Student: The binder covers a face and an exposed edge of a beta sheet on the target, a DUF1737 domain-containing protein from Loktanella.

The target sequence is: MTKIYRLLTEDDTSAFCHKVSDALSKGWELYGTPTYAFDQANGVMRCGQAVTKDISVDYHADMKLGQQ

The starting minibinder, of 93 residues, is: SMKPLRKALQDLVDWLRSEGVKVKEAKIDAPESFMTPALEQLAIAALAHLRAFIPEIIEKKGKDLVVVITVEPSEDDGGKDVEVEGWISPKNQ

The two are predicted to dock like this:
Amino acid sequence: MTKIYRLLTEDDTSAFCHKVSDALSKGWELYGTPTYAFDQANGVMRCGQAVTKDISVDYHADMKLGQQ
Amino acid sequence: SMKPLRKALQDLVDWLRSEGVKVKEAKIDAPESFMTPALEQLAIAALAHLRAFIPEIIEKKGKDLVVVITVEPSEDDGGKDVEVEGWISPKNQ
């Protein structure tokens, strides 16, 4: 089993909640608490949430974690 | 240059190797113009999460592991997001 880790990022809006909920619906698990950073260039708060999942395939440079 | 992010990645790689964990690849594939201070902060926090997460896997599965870490722009949200990805697999699978 390979453990995969992905940081989900988004503006501090409902879009972040939807992105996290979508990952949960695909079997990802939350890791840790959300992180925040102010994006001065765009004048918005950015949020981050780490998620993890177990998969049965090994690392493959062509794979995209958003499709797992 | 992205000195804080590069240092954070190198520190993580150095730590993994000191633990006897194989690092197959660790790269930042993003231009400096992409990495705003906010994105760099989030990426560094993600590397810190990986630094805390990998010992949990070692406790369960031992340190015979192969790790891949990548930091790159995400294409999904109009190029505003950073992707920080980690792959932690058994060395013989």
């Amino acid at each position: 089993m390979t453990k995969i880790y992905r940081l989900l990022t988004e503006d501090d809006t409902s879009a972040f909640c939807h992105k996290v909920s979508d990952a949960l619906s695909k079997g990802w698990e939350l890791y840790g608490t959300p992180t925040y950073a102010f994006d001065q260039a765009n004048g918005v708060m950015r949020c981050g949430q780490a998620v993890t999942k177990d998969i049965s395939v090994d690392y493959h440079a062509d794979m995209k974690l958003g499709q797992q | 240059s992205m000195k804080p992010l590069r240092k954070a990645l190198q520190d993580l790689v150095d730590w993994l190797r000191s633990e006897g964990v194989k690092v197959k690849e660790a790269k930042i594939d993003a231009p400096e113009s992409f990495m705003t201070p906010a994105l760099e902060q989030l990426a560094i926090a993600a590397l810190a999460h990986l630094r805390a997460f990998i010992p949990e896997i070692i406790e369960k599965k031992g340190k015979d592991l192969v790790v891949v870490i990548t930091v790159e722009p995400s294409e999904d949200d109009g190029g505003k997001d950073v992707e920080v990805e980690g792959w932690i697999s058994p060395k013989n699978q």

How do they fit together?

Tutor: The binder's second helix lies across the sheet, its third strand pairs with the edge, and the loop before that strand meets a charged patch. These structures and all effects on binding are a model's plausible guesses, not measurements.

Student: What does L39K do in the binder's second helix?

Tutor: It gives a far better predicted binder and is kept. The leucine has no steady contact, whereas the lysine lies against target R46. Two positive charges together hardly explain the gain, which may come from new hydrogen bonds linking binder T36 to target D39 and binder H49 to target Y5.

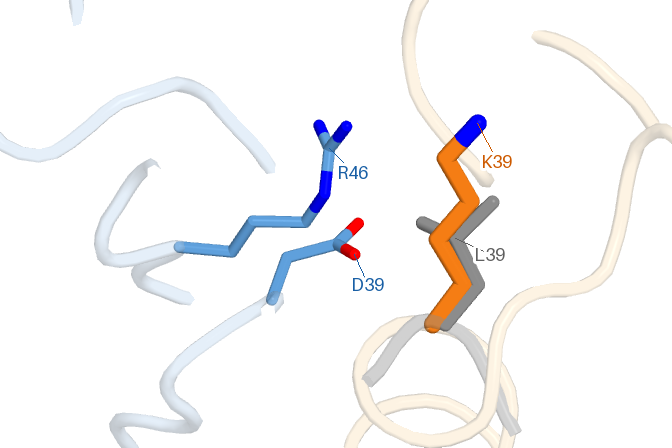
L39K beside target D39 and R46, with the old side chain gray, the new one orange and target residues blue. Each close-up shows one of several predicted models, with close polar atoms joined by dashes; the text goes by what most predictions agree on, which may be fewer bonds.

Student: And L50Y, farther along that helix?

Tutor: That is predicted to be strongly deleterious against the best design so far, so leucine stays. Both side chains rest on target Y5, but binder T36 and A38 lose contact with target D39 and A37, respectively. Perhaps the bulkier ring shifts the helix.

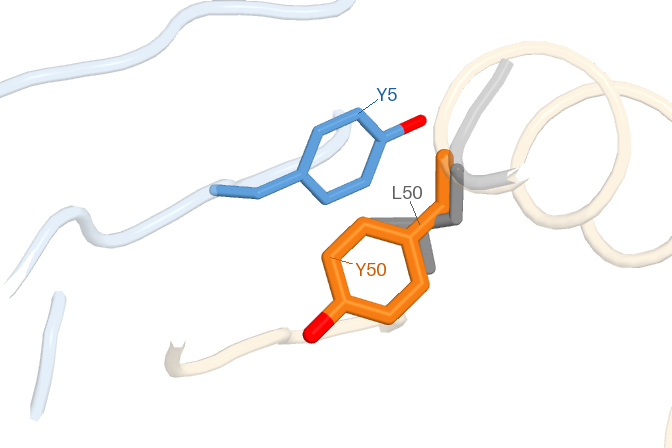
L50Y with target Y5.

Student: What about F53D, also in the helix?

Tutor: The design is less likely to bind, by the model, and is dropped. Phenylalanine touches target K3, Y5, Y31 and T52. Aspartate makes a salt bridge to K3 and a hydrogen bond to Y5 but loses T52, and the polar bonds probably fail to repay partly burying a charge.

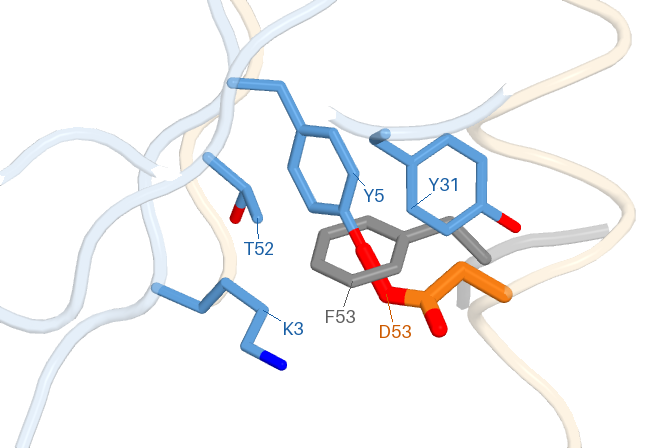
F53D among target K3, Y5, Y31 and T52.

Student: How does T36Y fare, in the loop before the helix?

Tutor: It is inferior by the score, so threonine remains. Its short side chain hydrogen-bonds to target D39, while tyrosine only grazes target D39 and N42, presumably holding its hydroxyl too far out. Binder K39 also loses target R46.

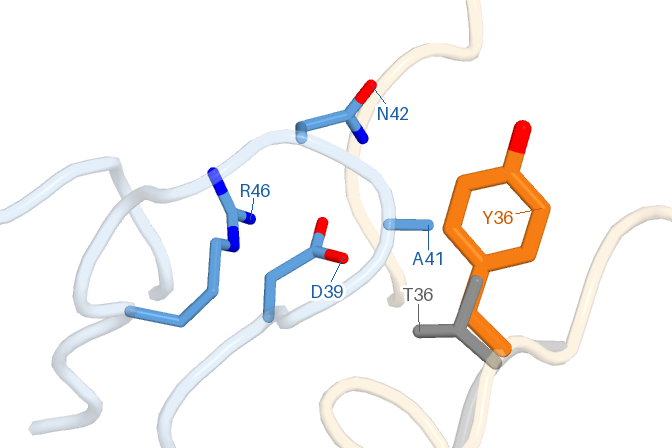
T36Y near target D39, A41, N42 and R46.

Student: What happens with A46G, in mid-helix?

Tutor: It is predicted to be beneficial and carries forward. Alanine's packing against target Y5 and L7 goes, while the backbone hydrogen bond to Y5 persists. Glycine usually costs helix stability, but losing the methyl may let this helix settle closer, and binder A52 does gain a backbone hydrogen bond to target Y31.

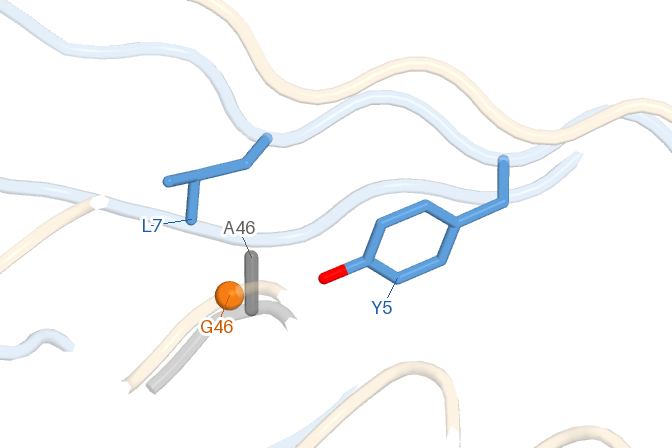
A46G with target Y5 and L7.

Student: And D81N, just before the binder's third strand?

Tutor: This is a better predicted binder and becomes the best design so far. Aspartate forms salt bridges with target K19 and R46 but sits near the target's acidic E10 and D11. Asparagine gives up those bridges and hydrogen-bonds to E10 and R46, suggesting that a neutral amide suits this patch of mixed charge.

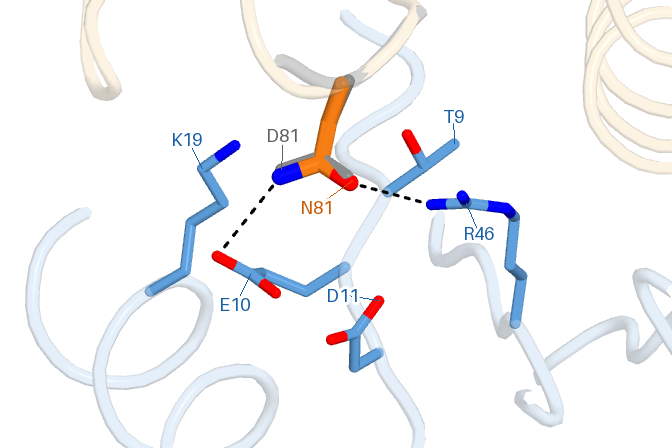
D81N among target T9, E10, D11, K19 and R46.

Student: What comes of A38S/A52L/E75D?

Tutor: Together they are predicted to be neutral and are not kept. In the helix, S38 trades contact with target A37 for a hydrogen bond to target R46, and L52 retains the backbone bond to target Y31. Loop residue D75 preserves the salt bridge to target K64. Binder T36 loses target D39, so gains and losses may cancel.

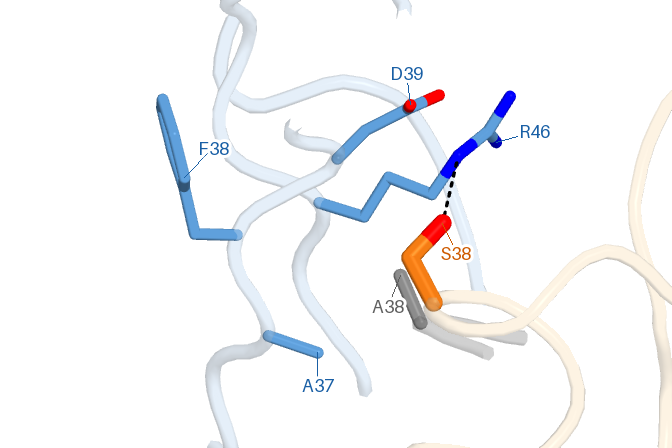
A38S with target A37, F38, D39 and R46.

Student: What about the loop edit K24H?

Tutor: The design is about as likely to bind, by the model, and lysine stays. Either residue only brushes target Y59, so there seems little to gain or lose.

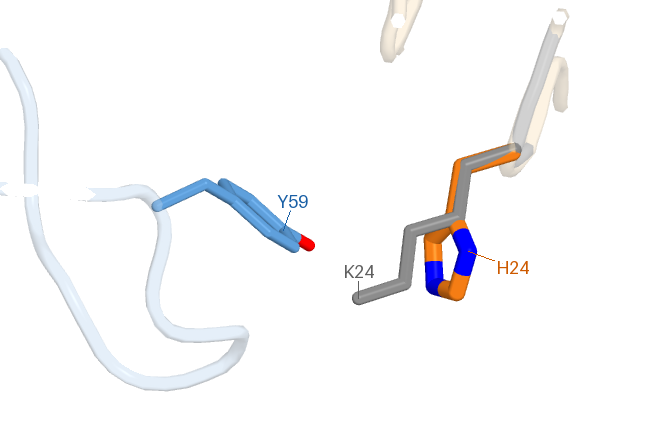
K24H near target Y59.

Student: How about A38V/V82S/E83I?

Tutor: That makes a poorer predicted binder, which is set aside. Binder V38 adds contact with target R46, though T36 loses its hold on target D39. On the binder's strand, S82 keeps the backbone bond to target T9 but loses the packing, and I83 replaces a salt bridge to target R6 with simple contact. No single edit can be blamed.

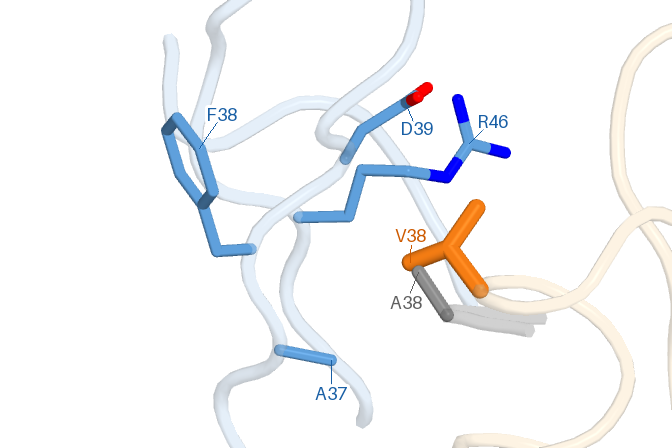
A38V with target A37, F38, D39 and R46.

Student: And E75Q by itself?

Tutor: It is level by the score and is not adopted. Glutamine still lies against target K64, without glutamate's salt bridge, so that loop charge pair probably contributes little.

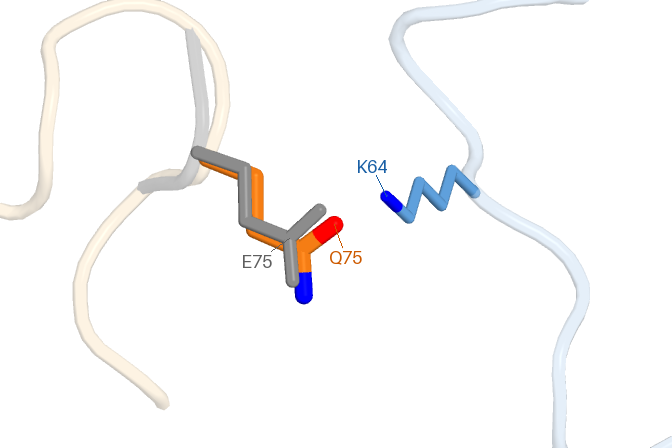
E75Q beside target K64.

Student: What does N81R do at the charged patch?

Tutor: It is predicted to be deleterious, so asparagine stays. Arginine forms salt bridges with target E10 and D11 but brings its charge near target R46, which loses contact with binder K39. As with aspartate, a full charge here apparently meets repulsion along with attraction.

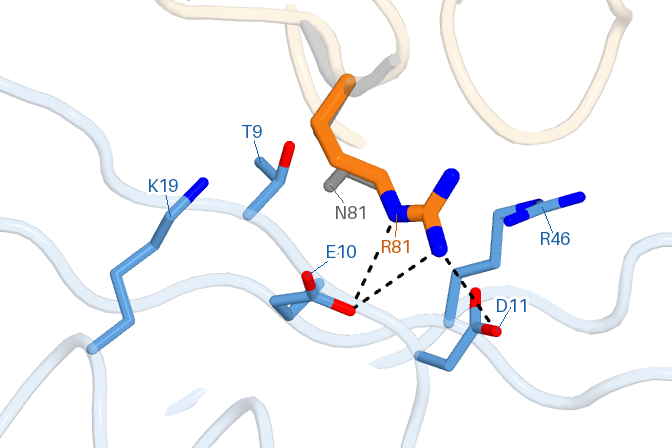
N81R among target T9, E10, D11, K19 and R46.

Student: How does K39Y/L50E/I88W compare?

Tutor: It is far inferior by the score and is discarded. The three positions still touch target R46, Y5 and K3, respectively, but binder T36 and A38 lose target D39 and A37. Removing the lysine, placing a charge against Y5 or enlarging the strand residue could each contribute.

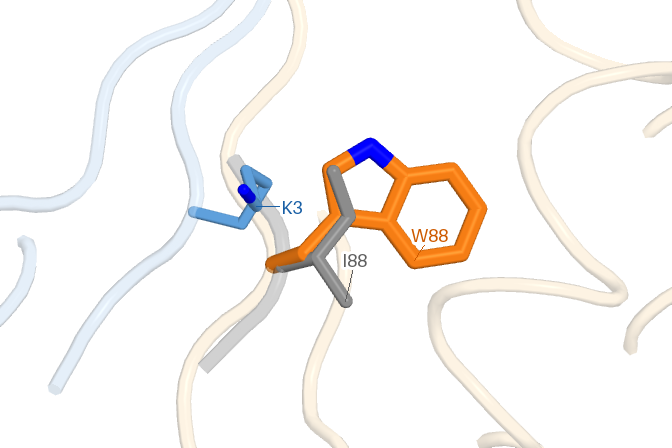
I88W with target K3.

Student: And F53T/V68W/N81H?

Tutor: The combination is predicted to be neutral and is left behind. Binder T53 keeps target Y31 but loses target K3 and T52, while W68, on the binder's second strand, touches target Y59 as valine does. Binder H81 hydrogen-bonds to target D11 instead of E10 and R46. One edit may be masking another's cost.

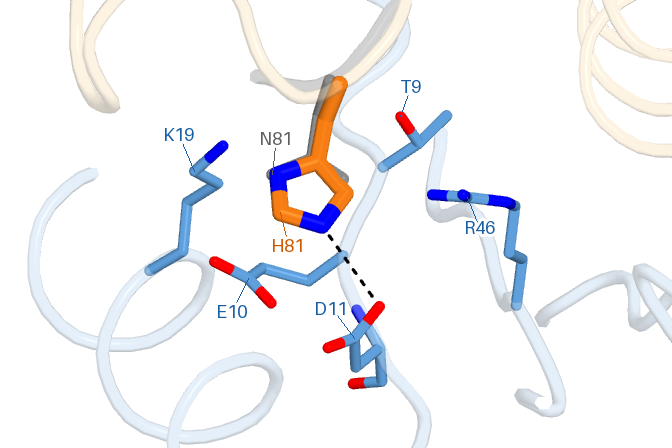
N81H among target T9, E10, D11, K19 and R46.

Student: What about L42K in the helix?

Tutor: The design is much less likely to bind, by the model, so leucine is retained. It nestles among target T9, T35, Y36, A37, R46 and C47. Lysine reaches most of these and hydrogen-bonds to T35, but burying its charge near R46 is probably costly.

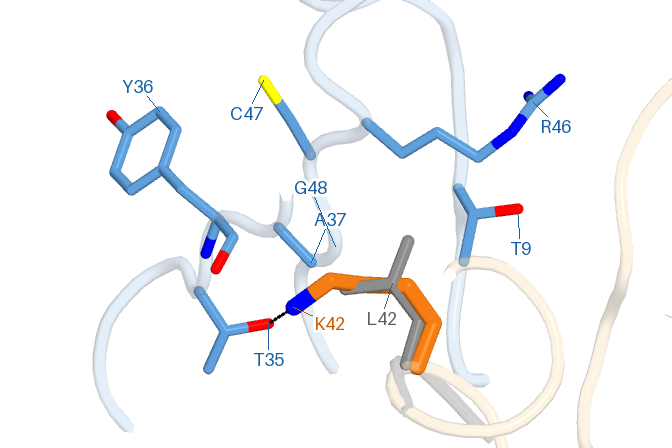
L42K among target T9, T35, Y36, A37, R46 and C47.

Student: What happens with A38H/L42S/E56V?

Tutor: These helix edits give a far poorer predicted binder and are dropped. The model cannot place this binder reliably, so its contacts are unknown. Losing the enclosed leucine is a plausible cause, but the edits also alter binder A38, against target A37 and D39, and binder E56, which hydrogen-bonds to target Y31.

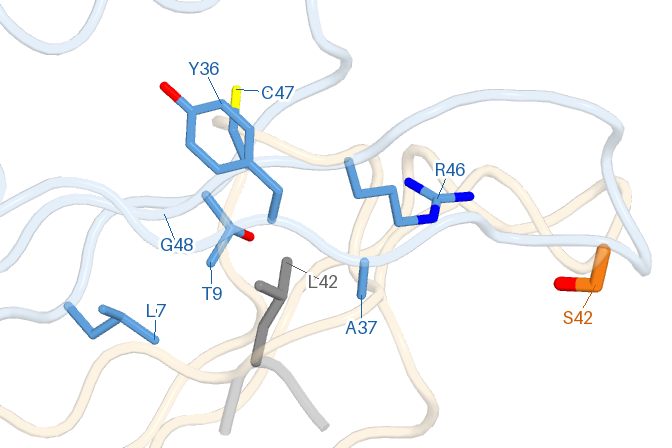
L42S laid onto the earlier design's pose, with target L7, T9, Y36, A37, R46 and C47.

Student: And H49I/E85Q/W87V?

Tutor: The design is superior by the score, and all three edits carry forward. In the helix, I49 keeps contact with target Y5 and Y31. On the strand, Q85 still touches target L65, while V87 retains target I4, Y59 and L65 but gives up T2, I55 and M63. The contacts do not explain the gain. Isoleucine may suit the tyrosine rings, and valine favors strands, but the effects cannot be separated.

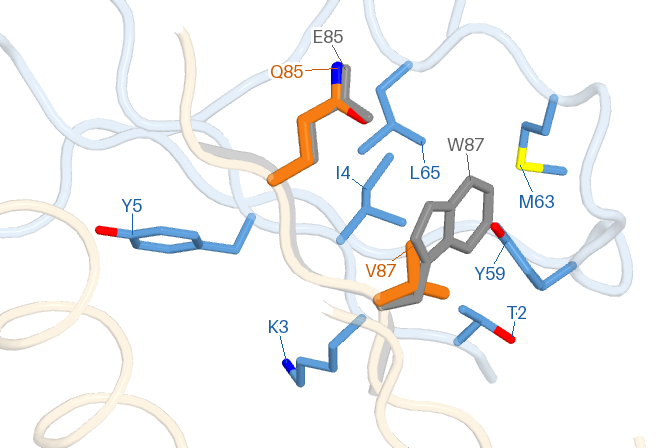
W87V/E85Q with target T2, I4, Y59, M63 and L65.

Student: What does I88K do on that strand?

Tutor: It is predicted to be strongly deleterious, and isoleucine stays. Both residues pair through the backbone with target K3 and lie against it, so setting lysine beside lysine probably brings repulsion. Binder L42 also loses target C47, and binder K61 its hydrogen bond to target M1.

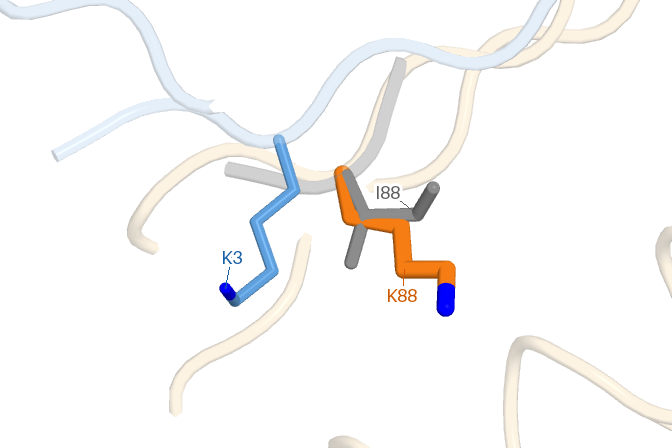
I88K with target K3.

Student: Which design is best overall?

Tutor: The one carrying L39K/A46G/H49I/D81N/E85Q/W87V, a far better predicted binder than the start, with a confidently modelled interface.

Its sequence is: SMKPLRKALQDLVDWLRSEGVKVKEAKIDAPESFMTPAKEQLAIAGLAILRAFIPEIIEKKGKDLVVVITVEPSEDDGGKNVEVQGVISPKNQ

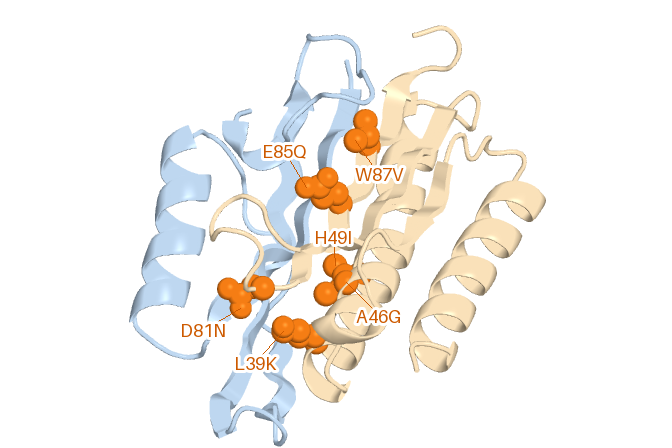
The final complex, with the target pale blue, the binder pale orange and side chains that differ from the start as orange spheres.

Student: So what does this target want from a binder?

Tutor: The predictions favor a largely nonpolar helix face on the sheet, with binder L42 in its pocket, tiny G46 and L50 against target Y5, and F53 by target Y31. Near the helix's start, they prefer binder T36 and K39. They also favor a strand whose V84, G86 and I88 pair with the backbone of target L7, Y5 and K3, preceded by a neutral hydrogen-bonding residue at 81. Binder I49, Q85 and V87 are supported only as a set, while positions 24 and 75 appear tolerant. On the binder, the predictions argue against large rings at 36 and 50, lysine at 42 or 88, aspartate at 53, and either charge at 81.